Client: The target is a response regulator from a Nitrososphaerota archaeon: MEENGSLKTMIVDDEEDNLSLYKDYLSSKGHQVTSSLTANNIMDEYENTHPDITIIDYKLPGKDGIDAAIELLTKYPSAPILFVTAYDNLNKEILRNHIFENKHIDILLKPVKLIKIETCMFNLVYKDKDSIIPHLRN

The starting antibody Fv, numbered sequentially along each chain, is: VH: QVQLVESGGGLIQPGGSLRLSCAVSGFTLDRFPMTWVRQAPGKGLEWVSVIPPGVDTNYADSVVGRFTISRDNSKNTLYLQMNSLRAEDTAVYYCASPDFLSRGRFLLNYWGQGTLVTVSS VL: DIQMTQSPSTLSASVGDRVTITCRASQSIDRELAWYQQKPGKAPKLLIYDASTLQSGVPSRFSGSGSGTEFTLTISSLQPDDFATYYCQQYYRRPRWTFGQGTKVDIK

Predicted starting complex, target first:
Amino acid sequence: MEENGSLKTMIVDDEEDNLSLYKDYLSSKGHQVTSSLTANNIMDEYENTHPDITIIDYKLPGKDGIDAAIELLTKYPSAPILFVTAYDNLNKEILRNHIFENKHIDILLKPVKLIKIETCMFNLVYKDKDSIIPHLRN
Amino acid sequence: QVQLVESGGGLIQPGGSLRLSCAVSGFTLDRFPMTWVRQAPGKGLEWVSVIPPGVDTNYADSVVGRFTISRDNSKNTLYLQMNSLRAEDTAVYYCASPDFLSRGRFLLNYWGQGTLVTVSS
Amino acid sequence: DIQMTQSPSTLSASVGDRVTITCRASQSIDRELAWYQQKPGKAPKLLIYDASTLQSGVPSRFSGSGSGTEFTLTISSLQPDDFATYYCQQYYRRPRWTFGQGTKVDIK
């Protein structure tokens, strides 16, 4: 049973329906999923669970997804982070901030196909940073 | 319970071809980044190739264009096709894998016992 | 690729000695470093990951430290079973990780 899991996944989204949808899908694929409605304690949660991948919405109450990602990447520069968000200008904001250069980050715009989430998770975890960054520059 | 068993090594002339197999039991290999590492006699460990889940394979510069990593999920078996073999490819070849907790970090928790490939005239 | 350089290449020590092996990375690898032990004729065995975390079943006389570019493996009291070659490995650059050249520990 434990050999059937794939990735330890942390998900942050303030909509419970989104969390349930993503968690049910990713768990059905064998991923071990933890979830939170806020990013306010993101560093403590990250350090307690040591996820392989963090999936986070930009628009969150309190600490937003960009601030959370900056906090994580400041201490863990190799941490894979996937934004899944309805905010369609997020790529421009990410490209303006130097901390996101040469990092394992990607953005998916809602509504998103669930299989696309898993594909991006594998890319972020297993591919070189250089392979990911070029498509964000469009 | 986890076991990796390499086979297919042997003596081959330069320019020849050989296919190594790694039979995997205890987990389904298609969800793990499966790896080949080699060790020339009296030398250190050298990464050769990896086939991660869901992304492209990758190769060391010393073997790219000559070696192909692949897997057969129905047989739970990893392969290394080695073409255009050279004397410097002489080594013990190990297949290796992370465990469940380590696969996102490319740690090598499980190793086979290795299979010897000797390339000589 | 990130070069991993170990020192010393070989050392000799007596049972009970404290042994320290150093691994240096050509660029920062954060804490993404592992240590392996290999005995003659055997496959390598993972000892330490994330620079300092002991793999399950590894004796507590083994410890690791470091971050960034400089890392150490320490055996606090060398035992006869510790005769082996030790390798560091970075897994910071995916999927192109690299090994150090190895450190042979001879027991006198």

Consultant: None of these binders has been made or tested, so every structure and binding effect is a prediction.

Client: Is this binder improved by heavy F27P?

Consultant: It appears not; predicted binding worsens. F27, in CDR-H1, has no lasting contact with the target, yet the proline variant cannot be placed reliably. The phenylalanine may support the loop from within, or proline may restrict the backbone unfavorably.

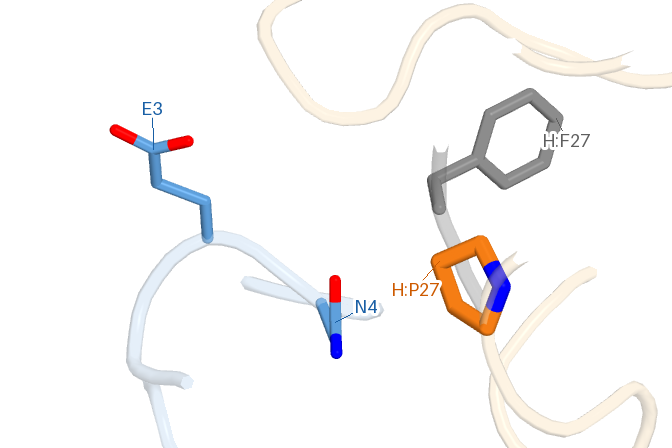
Heavy F27P is shown near target E3 and N4, with the old side chain gray, the new one orange and target residues blue. Dashes in these pictures mark polar contacts in a single prediction; the text goes by what most predictions agree on, which may be fewer bonds.

Client: Is the light P95V variant predicted to bind more weakly than the parent, or more strongly?

Consultant: Probably neither; the predictions are roughly equal. In CDR-L3, proline only grazes target Y126 and D128, and valine only grazes D128. Light R94 gains packing against target Y126 and K127, while heavy P53 loses target F122 and heavy F100 loses target Q32. The parent stays.

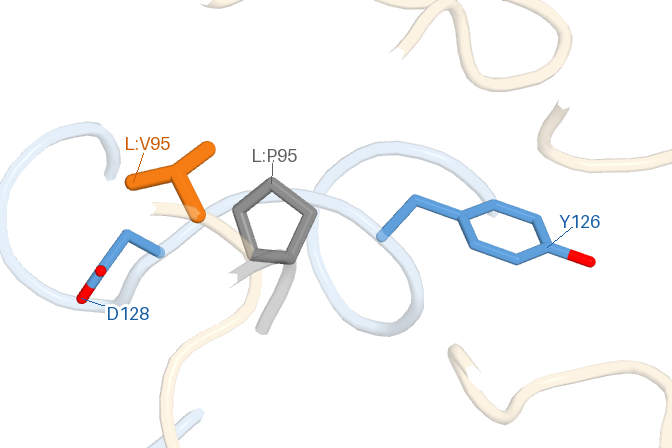
Light P95V is shown with target Y126 and D128.

Client: Tell me if heavy R103P together with light P95E compromises binding.

Consultant: It doesn't; it strengthens predicted binding, and this variant becomes the parent. In CDR-H3, arginine hydrogen-bonds to the backbone of target G5 and S6. Proline gives up those bonds, keeps the packing on S6 and adds target L7.

Light E95 does much more than the proline it replaces. It lies against target K127 and D128, forms a salt bridge with K127 and hydrogen-bonds to the D128 backbone, although it also comes near that residue's negative charge. The charge pairing and a stiffer CDR-H3 are both plausible benefits, but neither change can be credited alone.

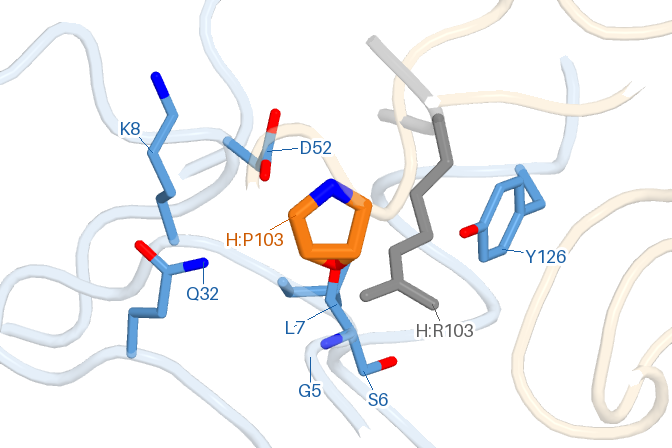
Heavy R103P is shown with nearby target residues, including G5, S6, L7 and Y126.

Client: Does heavy P53E improve the binder?

Consultant: It appears not; predicted binding is about the same. This CDR-H2 proline rests on target F122 and Y126. Glutamate keeps F122 and adds a hydrogen bond to target S6, while heavy V55 picks up Y126. The glutamate's methylene groups may stand in for part of the proline ring. The parent keeps P53.

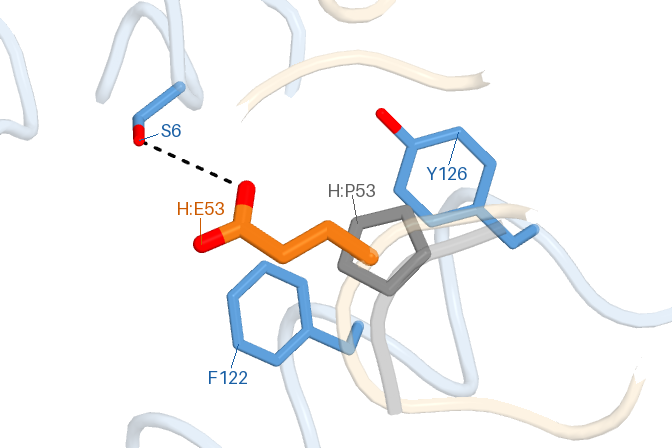
Heavy P53E is shown with target S6, F122 and Y126.

Client: Would light Y92I be expected to bind more weakly or more strongly?

Consultant: Most likely about equally, so it is not adopted. The CDR-L3 tyrosine packs against target K129 and hydrogen-bonds to it, whereas isoleucine merely brushes target D128. The binder shifts, bringing heavy R31 and P53 against target G5, which may offset the loss.

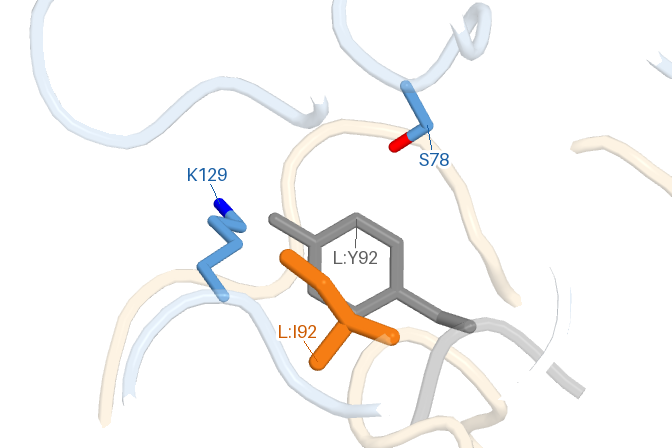
Light Y92I is shown with target S78 and K129.

Client: Tell me whether heavy N58S harms binding.

Consultant: It doesn't; binding is predicted to strengthen, and S58 is carried forward. Neither asparagine nor serine at this CDR-H2 position touches the target consistently. Elsewhere, heavy R105 gains packing on target D52 and heavy P103 loses target L7. The contacts don't clearly explain the gain, which may be indirect.

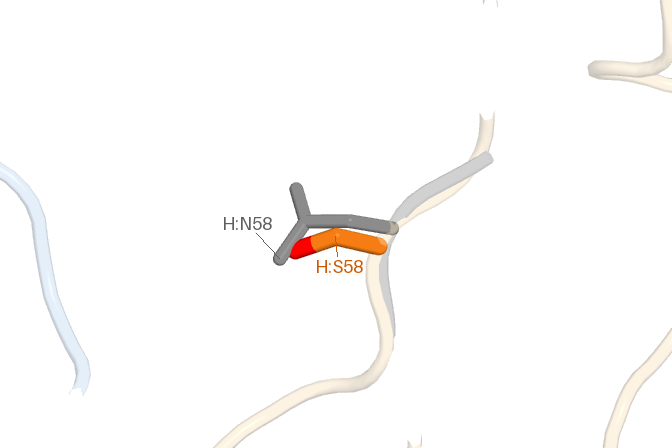
Heavy N58S is shown, with no target residue close enough to draw.

Client: Is the binder improved by heavy P53D?

Consultant: It appears not; predicted binding worsens sharply. In the current parent, P53 sits against target G5, F122 and Y126, and with aspartate no dependable complex emerges. Glutamate is tolerated, so negative charge alone is an unlikely cause. The shorter aspartate may hold its carboxylate against the aromatic rings while offering them little nonpolar surface.

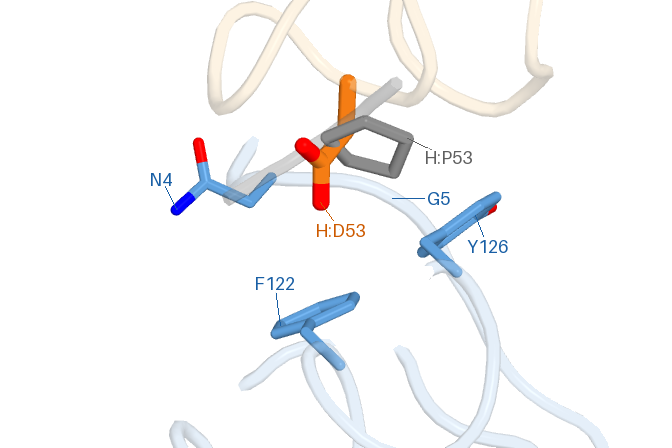
Heavy P53D is shown with target N4, G5, F122 and Y126.

Client: Is heavy V55P predicted to bind more weakly than the parent, or more strongly?

Consultant: Much more weakly, most likely. This CDR-H2 valine nestles against target F122, Y126 and K127, and the proline variant has no convincing binding position. Proline is also nonpolar, but it removes a backbone NH and limits backbone angles, so it may distort the loop that covers this patch.

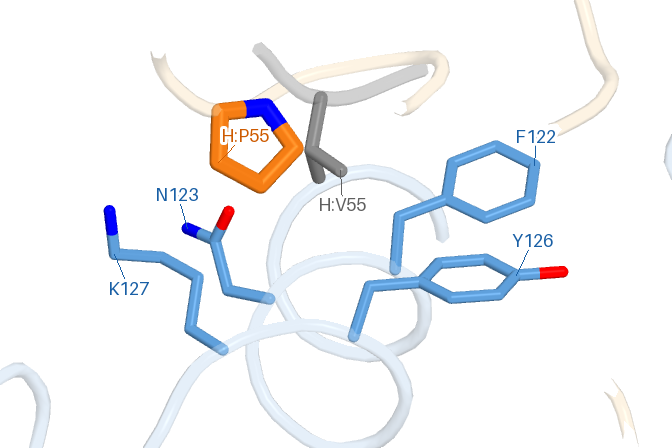
Heavy V55P is shown with target F122, N123, Y126 and K127.

Client: Tell me if heavy F106Y compromises binding.

Consultant: No, predicted binding is intact, at about the parent's level. In CDR-H3, phenylalanine lies against target V125 and Y126. Tyrosine keeps the Y126 packing and hydrogen-bonds to that residue's backbone, but loses V125. The new bond may only repay the lost packing and the cost of taking a hydroxyl out of water. F106 stays.

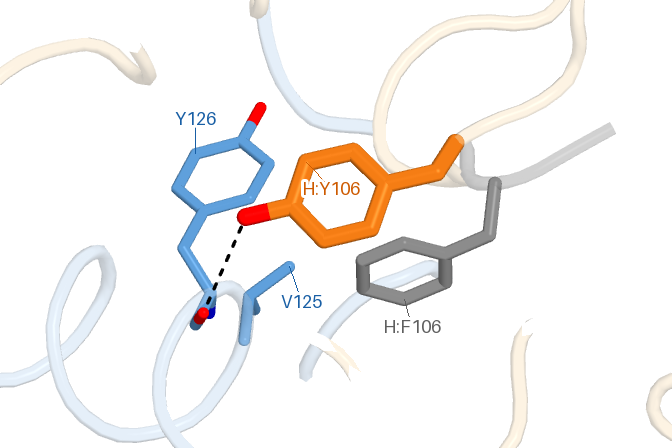
Heavy F106Y is shown with target V125 and Y126.

Client: Do heavy R31S and heavy S102Y together improve the binder?

Consultant: It appears not; the prediction hardly moves, and neither is kept. R31, in CDR-H1, packs on target G5 and makes a backbone-to-backbone hydrogen bond with target S6, while serine only skims both. At CDR-H3 position 102, serine and tyrosine alike scarcely reach target K8. Heavy P103 gains contacts with target S6 and Y126, perhaps compensating.

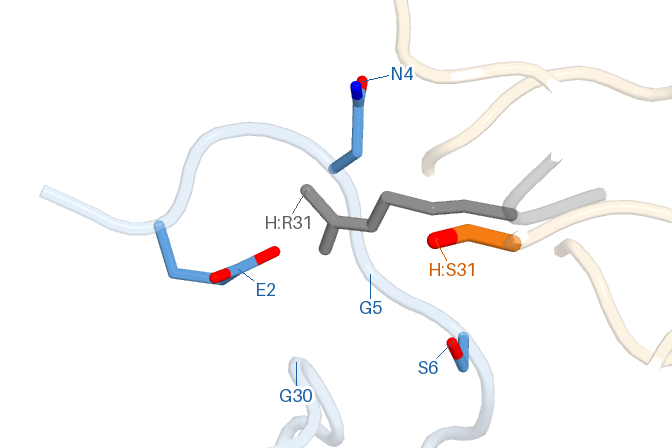
Heavy R31S is shown with target E2, N4, G5, S6 and G30.

Client: Would heavy D30L be expected to bind more weakly or more strongly?

Consultant: Probably neither; it is predicted to match the parent, which stays. The CDR-H1 aspartate brushes target E3, N4 and G5, and leucine packs on E3. A nonpolar contact with a charged residue near the target's probably mobile N-terminus may be worth little.

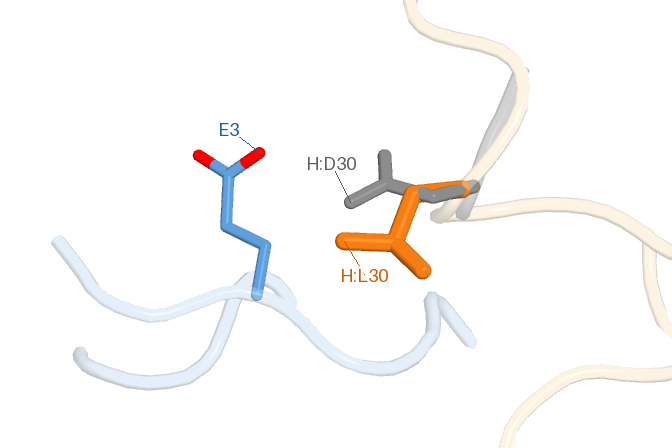
Heavy D30L is shown with target E3.

Client: Tell me if light D30S with light R93P compromises binding.

Consultant: Yes, predicted binding is badly compromised. In the parent, light D30 in CDR-L1 rests on target P77, and R93 in CDR-L3 packs against target D128 and forms a salt bridge with it. The variant cannot be positioned with confidence. Proline cannot make that bridge and may bend the loop carrying light R94 and E95, but D30S could share the blame.

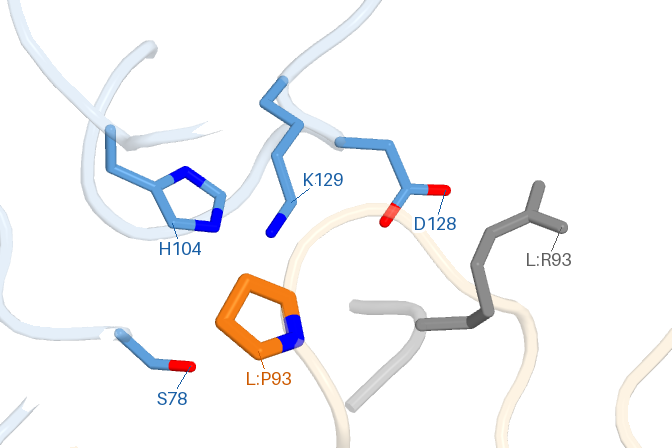
Light R93P, with the variant laid onto the parent's pose, is shown with target S78, H104, D128 and K129.

Client: Is the binder improved by heavy P53A?

Consultant: It appears not; predicted binding is far worse. Proline's packing on target G5, F122 and Y126 gives way to no reliable complex. Alanine is uncharged, so the results here suggest a need for enough hydrocarbon to meet F122. Proline and glutamate supply it, while alanine and aspartate may fall short.

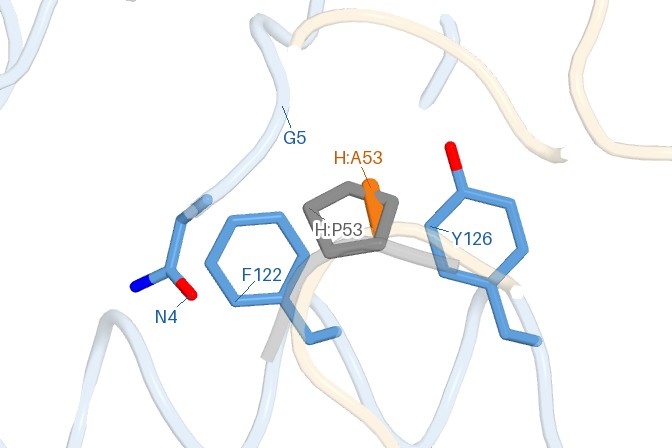
Heavy P53A is shown with target N4, G5, F122 and Y126.

Client: Is light W97Q predicted to bind more weakly than the parent, or more strongly?

Consultant: More strongly, most likely, and it becomes the parent. Neither residue at this CDR-L3 position holds a contact with the target. The backbone of light E95 gains a hydrogen bond to target D128, though light R94 loses its bond to the backbone of target S78, and heavy R105 and F106 lose some packing. Removing the bulky ring may let the loop settle differently, but the contacts leave the cause uncertain.

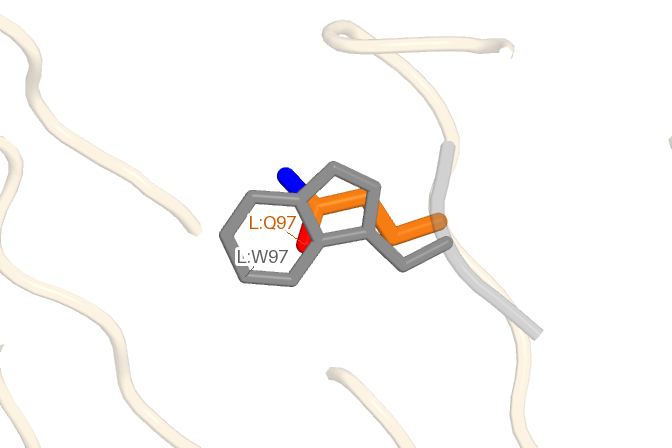
Light W97Q is shown, with no target residue near enough to draw.

Client: Tell me whether light E32M harms binding.

Consultant: No, binding is expected to hold about level. The CDR-L1 glutamate packs on target S78 and hydrogen-bonds to it, while methionine hardly reaches it. Light R94 gains a bond to the backbone of target L124, which may make up the difference. E32 stays.

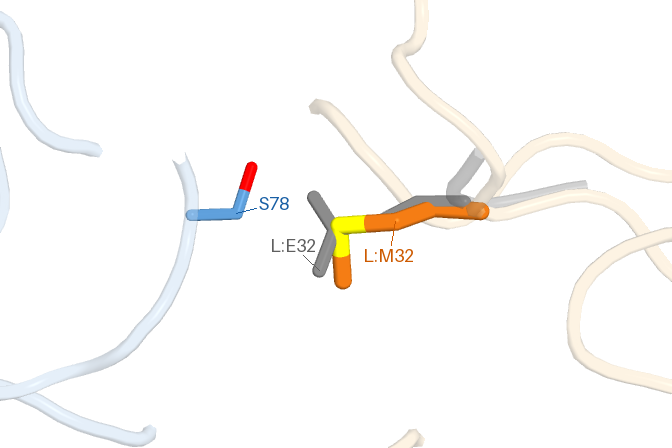
Light E32M is shown with target S78.

Client: Which design comes out best?

Consultant: The one carrying heavy N58S and R103P with light P95E and W97Q. It is predicted to bind far better than the start, with a confidently modelled interface. Its sequence is: VH: QVQLVESGGGLIQPGGSLRLSCAVSGFTLDRFPMTWVRQAPGKGLEWVSVIPPGVDTSYADSVVGRFTISRDNSKNTLYLQMNSLRAEDTAVYYCASPDFLSPGRFLLNYWGQGTLVTVSS VL: DIQMTQSPSTLSASVGDRVTITCRASQSIDRELAWYQQKPGKAPKLLIYDASTLQSGVPSRFSGSGSGTEFTLTISSLQPDDFATYYCQQYYRRERQTFGQGTKVDIK

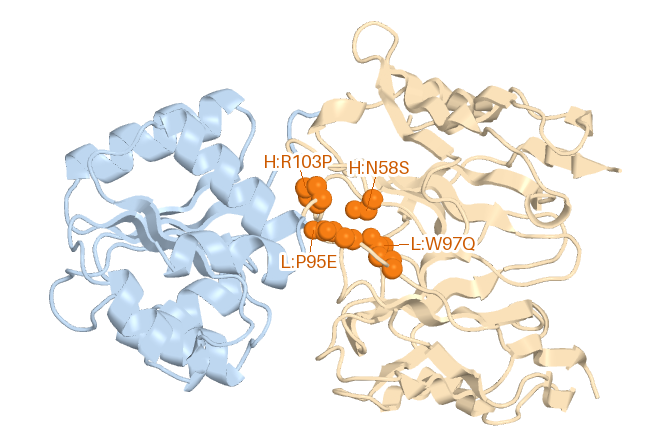
The final complex is shown with the target pale blue, the binder pale orange and side chains that differ from the start as orange spheres.

Client: What does this target want from a binder?

Consultant: The predictions favor compact nonpolar cover over target F122 and Y126. Heavy P53 and V55 meet both, and heavy P33, P52 and F106 add to the packing around Y126. Position 53 accepts proline or glutamate, and position 106 either phenylalanine or tyrosine.

Beside that patch, they favor a charged CDR-L3. Light R93 pairs with target D128, R94 reaches target H104 and the stretch from V125 to D128, and E95 lies against K127 and D128. E95 is favored in combination with heavy P103, which contacts target S6 and Y126. Away from direct contact, the smaller serine at heavy 58 and glutamine at light 97 are preferred.

The edges look more forgiving, since heavy 30 and 31 and light 32 and 92 accept replacements without predicted gain. The changes to avoid are alanine or aspartate at heavy 53, proline at heavy 27 or 55, and light D30S combined with R93P.